The starting design is a 119-residue nanobody that sits against a glutaredoxin from Eubacteriales, mainly through its CDR2 and CDR3 loops.

Target sequence: MKKVIMYGSPMCGDCVEAKKVLEAEQIRYGYVDVTAGMAHLKKFLNLRDNRPEFDAVKAEGKIGIPCFVVDDKDLYIMLPEDLDVLR

Starting nanobody: EVQLVESGGGVVQPGGSLRLSCAASGSIYDINVEAWYRQAPGKQRELVALINSDGGTTSADSVKGRFTISRVNAKDTVYLQMNSLRPEDTALYYCYMERRRRFFQRIYWGQGTLVTVSS

The predicted pose of the binder on its target:
């Protein structure tokens, strides 16, 4: 059972849909609402500022949510097509 | 499994030009982003140039005006035209393609093609 932390927002449609998929697939995850307050936003920005997975997102001028961190190591922007990496 | 295959690397003198090519070994549908990255010895990998699905491009400041990313025919092949090459452009150059369907993503990397700029 992998530790999955999802960074997202209820104002983000892709995040809402990603949550539905995770729940339908019975994948456990912790949720960080990056719009809930400054502490959560700062935690997300630390990832976005330091992880190379965000290079394309930054070049496109996009936020980069939903974002999934697995076992404090692997990072996915949007849901990976292979959901088994989250199990 | 689809593989990205780069070609066009080699040794060139300063001021010279090279054209890198990248092709997928099969079809990748719904490509959102195509890009070139590079990694010099002892340095972290960096984004060089990117082209999105609308044809918009972005380049690293260090290569603006010298390198141009382009693609041909339904995103099957992406190119990097490199002009006015400098010794600091020496690196292993990687092709990158990103597929996105709604809120799902898949990333493809090539194995790299070496560019050496020296006299």
């Amino acid at each position: 059972m992998k530790k999955v932390i999802m960074y997202g927002s209820p104002m983000c449609g892709d995040c809402v849909e990603a949550k539905k998929v995770l729940e339908a697939e019975q994948i456990r995850y912790g949720y960080v609402d990056v719009t809930a307050g400054m502490a959560h936003l700062k935690k997300f920005l630390n990832l976005r500022d330091n992880r190379p997975e965000f290079d394309a997102v930054k070049a496109e001028g996009k936020i980069g949510i939903p974002c999934f961190v697995v076992d404090d190591k692997d990072l996915y922007i949007m849901l990976p097509e292979d959901l088994d990496v989250l199990r | 499994e689809v593989q990205l295959v780069e070609s066009g690397g080699g040794v060139v003198q300063p001021g010279g030009s090279l054209r890198l090519s990248c092709a997928a070994s099969g079809s990748i549908y719904d490509i959102n982003v195509e890009a070139w990255y590079r990694q010099a010895p002892g340095k972290q990998r960096e984004l060089v140039a990117l082209i999105n699905s609308d044809g918009g491009t972005t380049s690293a400041d260090s290569v603006k005006g010298r390198f141009t990313i382009s693609r041909v025919n339904a995103k099957d092949t992406v190119y990097l035209q490199m002009n006015s090459l400098r010794p600091e452009d020496t690196a292993l150059y990687y092709c990158y393609m990103e597929r996105r369907r709604r809120f799902f993503q898949r990333i493809y990397w090539g194995q790299g093609t070496l560019v050496t700029v020296s006299s």

All structures and the effects of all substitutions are computed, not measured. Numbering is sequential along each chain and follows no antibody scheme.

In CDR3, Phe103 and Gln105 form backbone hydrogen bonds with the target loop at Leu79, Phe104 lies against target Val21 and Leu79, and Arg99 makes a salt bridge with target Glu81. At a second patch, binder Tyr37, Leu50 and Thr58 meet a target helix carrying Asp55, Ala56 and Ala59. Each variant is compared with the parent, the best design so far.

The first variant is D54A+R106K. Binder Asp54 in CDR2 has no stable contact with the target, while Arg106 in CDR3 rests against target Glu81. The calculation favors the pair, which becomes the parent. Ala54 stays free, and Lys106 still meets Glu81. Binder Leu50 now reaches target Glu60, and binder Gln105 loses a backbone hydrogen bond to Glu81. These shifts do not clearly explain the gain, and neither substitution can be credited alone.

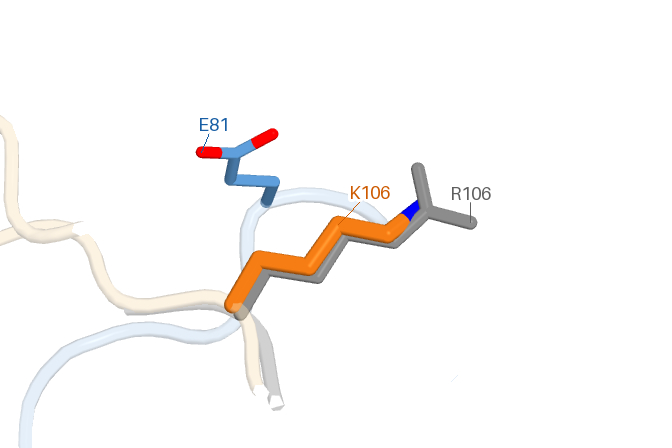
R106K beside target Glu81, with the old side chain in gray, the new one in orange and the target in blue. Throughout, dashed lines are the polar contacts of just the one model drawn; the text goes by what most predictions agree on, which may be fewer bonds.

L50D changes the CDR2 leucine that lies against target Ala56 and Glu60. This variant is expected to be a far weaker binder. It cannot be placed on the target with confidence. Aspartate probably costs hydrophobic contact while bringing a negative charge near Glu60.

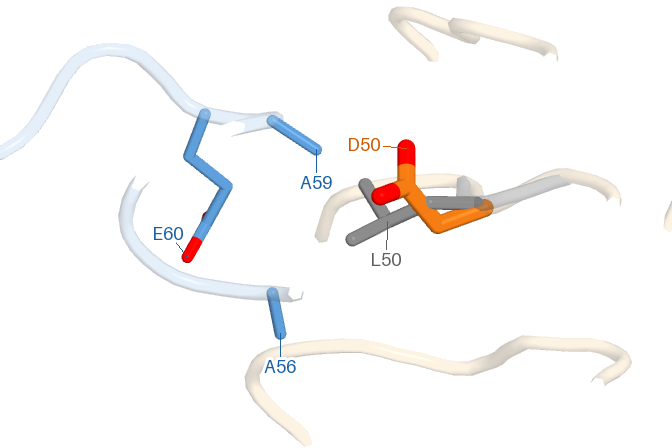
L50D laid onto the parent's pose, with target Ala56, Ala59 and Glu60.

Y96F removes the hydroxyl from a CDR3 tyrosine that only grazes target Ala56. The substitution is expected to reduce affinity. Phe96 has no lasting contact, and binder Val33 and Glu98 draw away from target Glu60, although binder Gln105 regains its backbone bond to target Glu81. These mixed changes offer no clear cause.

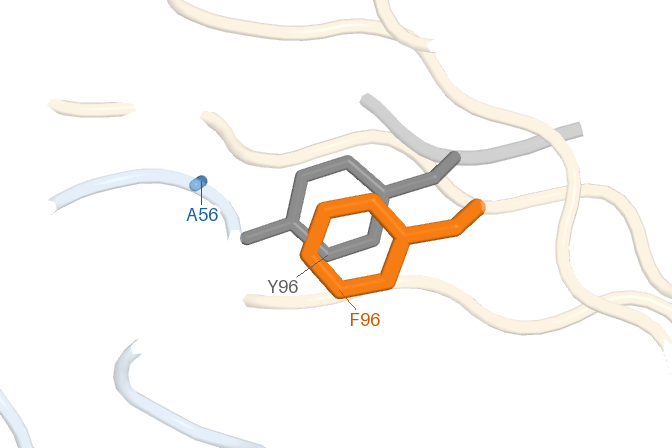
Y96F with target Ala56.

Next is N32Y+Q105F. In CDR1, Asn32 brushes target Glu60 and Lys62. Binder Gln105 lies against target Met78 and hydrogen-bonds to the target backbone at Ile77 and Leu79. The pair is strongly disfavored by the calculation, and no reliable pose emerges. Phenylalanine cannot replace the side-chain bond to Ile77, a plausible cause, though Tyr32 may also contribute.

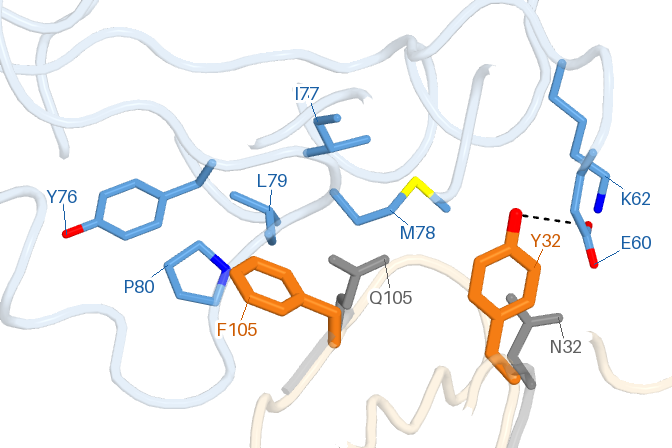
N32Y+Q105F with target Glu60, Lys62 and Tyr76 through Pro80.

R100D reverses a charge in CDR3, where Arg100 forms a salt bridge with target Asp14, leans on target Met78 and sits near the like charge of target Lys62. A weaker binder is expected. Asp100 holds no steady contact, and binder Gln105 loses its bond to target Ile77. These losses seem to outweigh any relief from repulsion by Lys62.

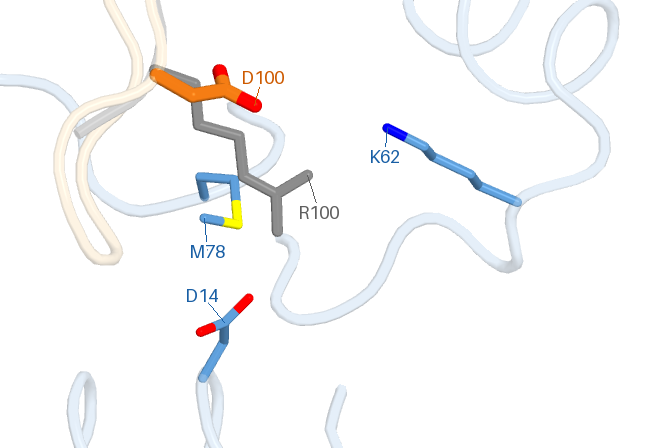
R100D with target Asp14, Lys62 and Met78.

Y96R+R102G alters two lightly engaged CDR3 residues: Tyr96 skims target Ala56, and Arg102 skims target Asp14 and Met78. The pair is expected to enhance affinity and is carried forward. Arg96 and Gly102 remain marginal, near Ala56 and Met78 respectively. Binder Val33 leaves target Glu60, and two like-charge pairings disappear, binder Glu98 with target Glu60 and binder Arg100 with target Lys62. Less repulsion or a more flexible loop may help, but the substitutions are not tested separately.

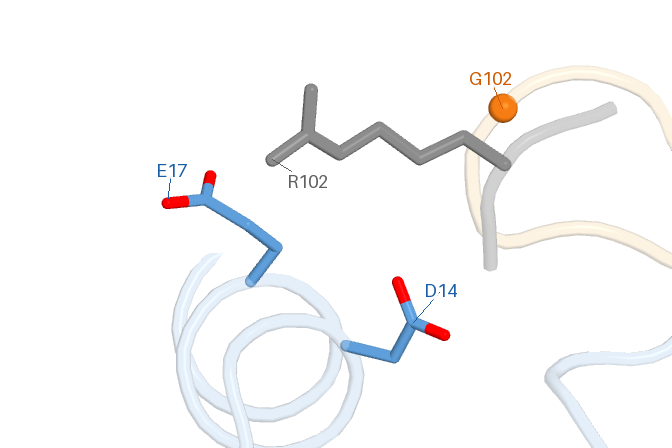
R102G with target Asp14 and Glu17.

F103V shrinks a CDR3 residue that touches target Glu17 and pairs its backbone with target Leu79. Favored by the calculation, this variant becomes the parent. Val103 keeps both interactions and adds contact with target Asp14 and Met78. The compact, branched side chain appears to fit better between the target's helix and loop.

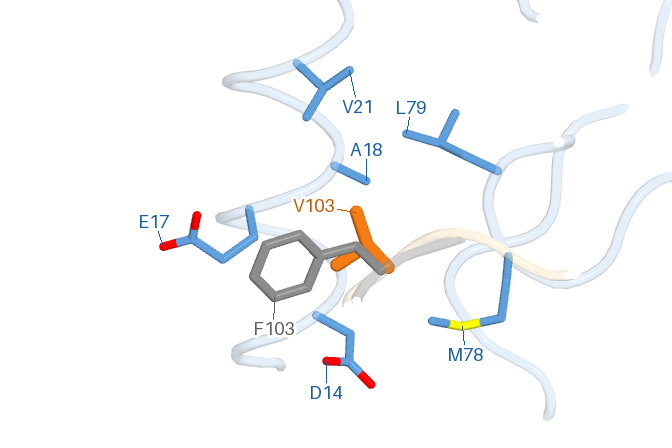
F103V among target Asp14, Glu17, Ala18, Val21, Met78 and Leu79.

L50Y puts an aromatic ring where binder Leu50 meets target Ala56 and Glu60. A large drop in affinity is expected. Tyr50 contacts target Ala59 and Glu60 and hydrogen-bonds to the Ala59 backbone, but it leaves Ala56. The new bond apparently cannot make up for leucine's fit.

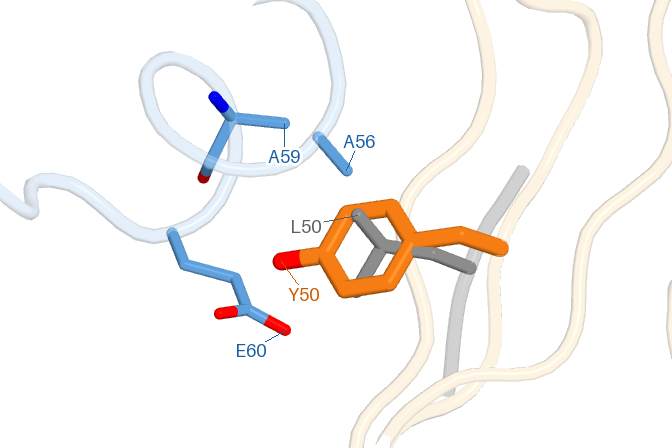
L50Y against target Ala56, Ala59 and Glu60.

L50F replaces the same leucine, on target Ala56 and Glu60, with a ring lacking the hydroxyl. The calculation strongly disfavors it. Like tyrosine, Phe50 trades Ala56 for target Ala59 while keeping Glu60. This points to ring size or shape as the problem, since dropping the hydroxyl gives no rescue.

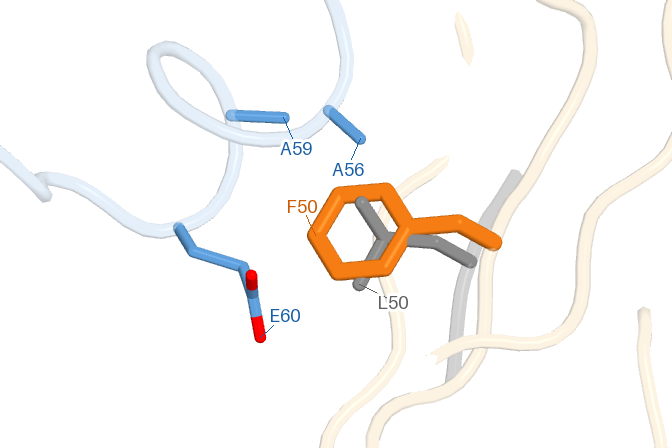
L50F against target Ala56, Ala59 and Glu60.

T58A trims a CDR2 threonine that rests on target Ala59 and hydrogen-bonds to its backbone. Predicted affinity is about the same, and the parent stays. Ala58 keeps the contact without the bond, suggesting that the bond contributes little.

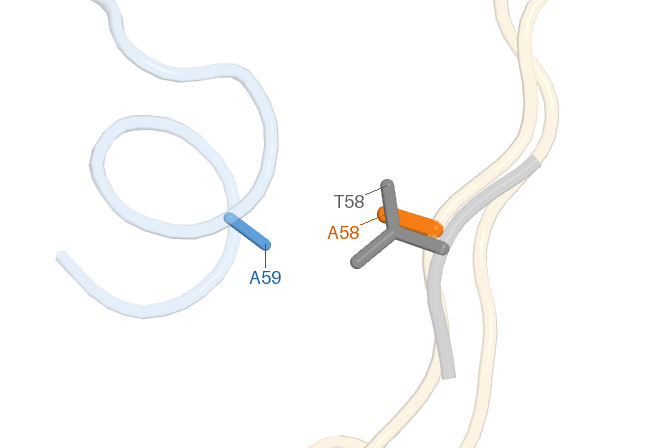
T58A beside target Ala59.

N52D adds a negative charge in CDR2, where Asn52 just reaches target Glu60. The calculation shows no real preference, so Asn52 is kept. Asp52 is equally peripheral, and binder Glu98 comes near Glu60 again. The contact at position 52 is probably too light for its charge to matter much.

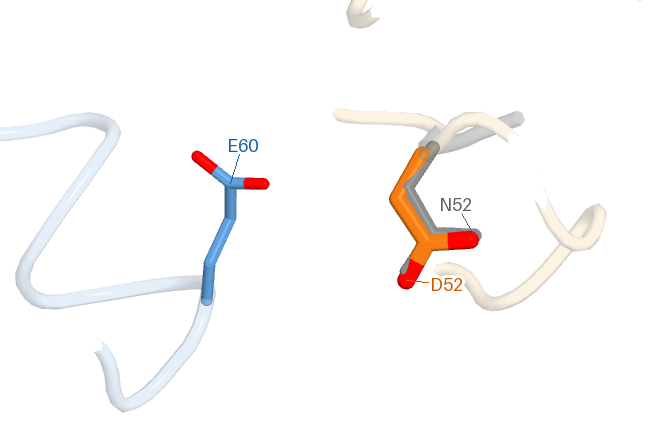
N52D beside target Glu60.

T58Q swaps binder Thr58, with its contact and hydrogen bond to target Ala59, for a longer polar residue. Expected affinity hardly moves, and the parent is retained. Gln58 touches Ala59 without the bond, which again looks dispensable.

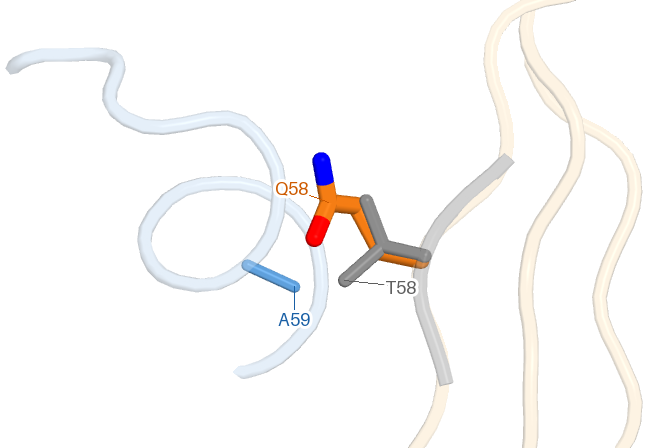
T58Q beside target Ala59.

R100H+Q105Y changes two binder residues that lie on target Met78, with Gln105 also bonded to the target backbone at Ili77 and Leu79. The variant is expected to be a much weaker binder. His100 makes no stable contact. Tyr105 spreads across target Ile77 through Pro80 and keeps the Leu79 bond, but loses the one to Ile77. The broader packing seems not to repay the lost interactions, though the cost cannot be divided between the two positions.

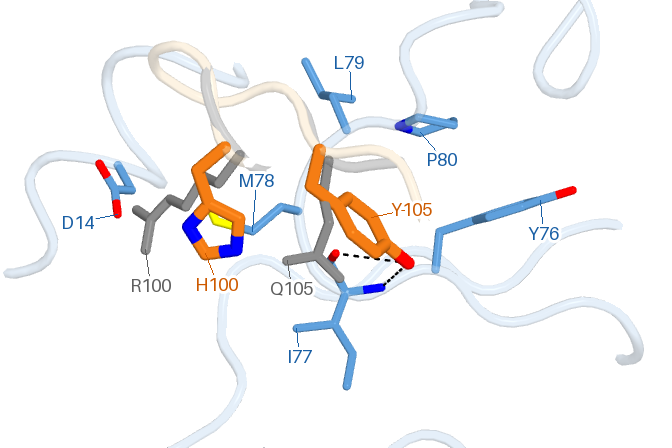
R100H+Q105Y with target Asp14 and Tyr76 through Pro80.

T58Y+R99Q replaces the binder threonine bonded to target Ala59 and the arginine that forms a salt bridge with target Glu81. The calculation is essentially indifferent, and the parent stands. Tyr58 rests on Ala59, Gln99 only grazes Glu81, and binder Asn52 gains a hydrogen bond to target Glu60. Either the salt bridge matters little or the changes in CDR2 offset its loss.

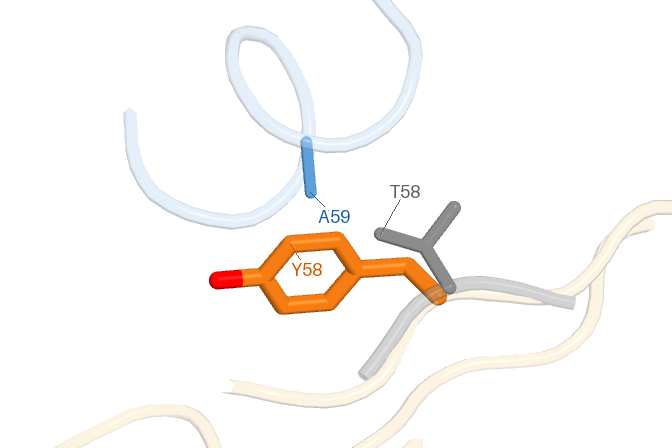
T58Y beside target Ala59.

L50Y+R100H alters both patches, where binder Leu50 meets target Ala56 and Glu60 and binder Arg100 meets target Met78. It is expected to reduce affinity sharply. Tyr50 again leaves Ala56 and bonds to target Ala59, while His100 scarcely reaches Met78. L50Y alone is strongly disfavored, so this says little about histidine except that it does not compensate.

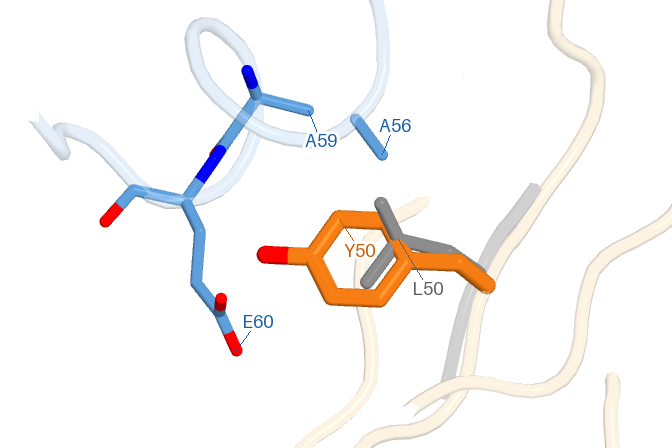
L50Y with target Ala56, Ala59 and Glu60.

R100M+G102L places hydrophobic side chains near target Met78, which binder Arg100 lies against and binder Gly102 brushes. The pair is disfavored by the calculation. Met100 and Leu102 keep those contacts, but binder Gln105 loses its bond to target Ile77, as it does with R100D. Arginine may help hold the loop in position, or leucine may restrict a shape that glycine allows.

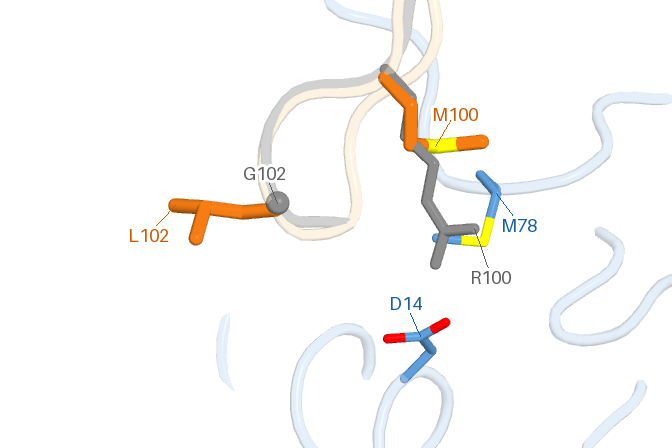
R100M+G102L with target Asp14 and Met78.

F104W enlarges the CDR3 ring that sits among target Val21, Leu79, Glu81 and Leu83. Lower affinity is expected. Trp104 keeps these neighbors and adds target Pro80. Binder Val103 shifts from target Met78 to Leu79, binder Gln105 regains its backbone bond to Glu81, and binder Leu50 reaches target Ala59. Despite the added contacts, the larger ring may push the loop out of its preferred fit.

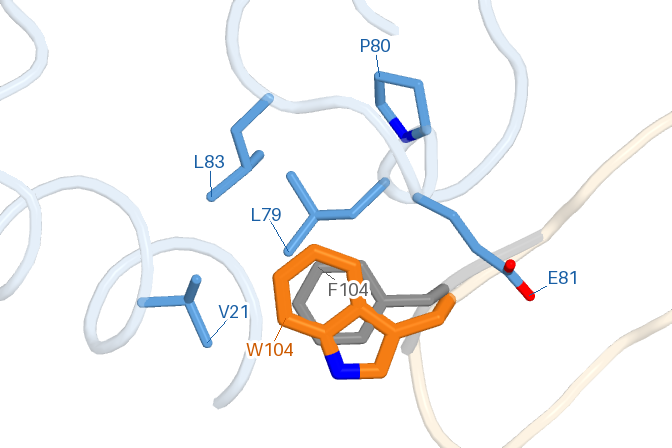
F104W among target Val21, Leu79, Pro80, Glu81 and Leu83.

G56T adds a side chain at a CDR2 glycine that has no persistent target contact. Predicted affinity is effectively unchanged, and the substitution is not kept. Binder Thr56 also stays clear of the target, which probably explains the indifference.

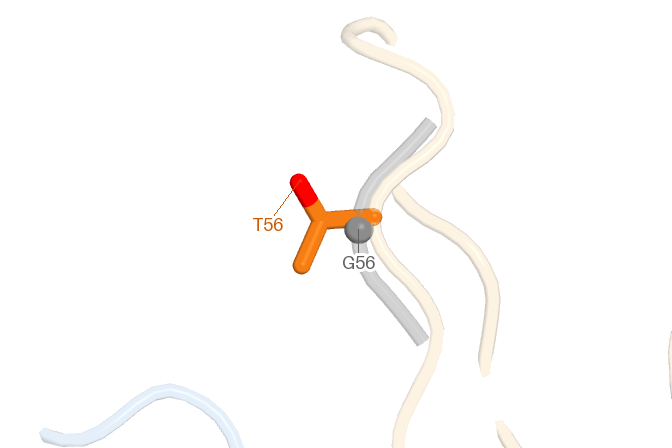
G56T, with no target residue close enough to be drawn.

The best design overall is D54A+Y96R+R102G+F103V+R106K. It is expected to be a far stronger binder than the starting nanobody, and its interface is predicted with confidence.

Final nanobody: EVQLVESGGGVVQPGGSLRLSCAASGSIYDINVEAWYRQAPGKQRELVALINSAGGTTSADSVKGRFTISRVNAKDTVYLQMNSLRPEDTALYYCRMERRRGVFQKIYWGQGTLVTVSS

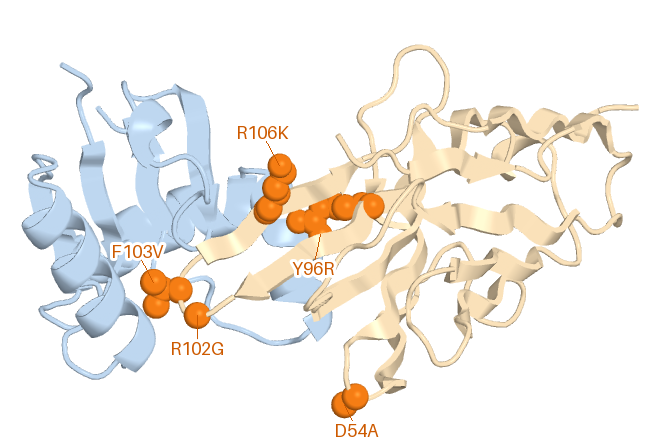
The final complex, with the target in pale blue, the binder in pale orange and side chains that differ from the start as orange spheres.

Against this target, the predictions favor a CDR3 that runs along target Ile77 through Glu81, with binder positions 103 and 105 paired to the backbone of target Leu79. At 103 they prefer a compact valine to phenylalanine. At 104, facing target Val21, Leu79 and Leu83, they prefer phenylalanine to tryptophan. At 105, glutamine supplies a hydrogen bond to the Ile77 backbone that several disfavored variants lose, although its aromatic replacements are tested only alongside other substitutions. Arginine is preferred at binder position 100, against target Met78, and every variant that removes it fares worse. Binder Arg99 and Lys106 meet target Glu81, though the salt bridge may not be essential. Binder Ala54 with Lys106, and Arg96 with Gly102, are supported only as pairs.

On the target helix bearing Ala56 and Glu60, the predictions favor leucine at binder position 50, while framework Leu47 rests on target Asp55. Binder positions 52, 56 and 58 tolerate the substitutions tried. The calculation argues against aspartate at binder position 50 or 100, aromatic rings at 50 and probably 105, and extra bulk at 104, even where the larger side chain makes new contacts.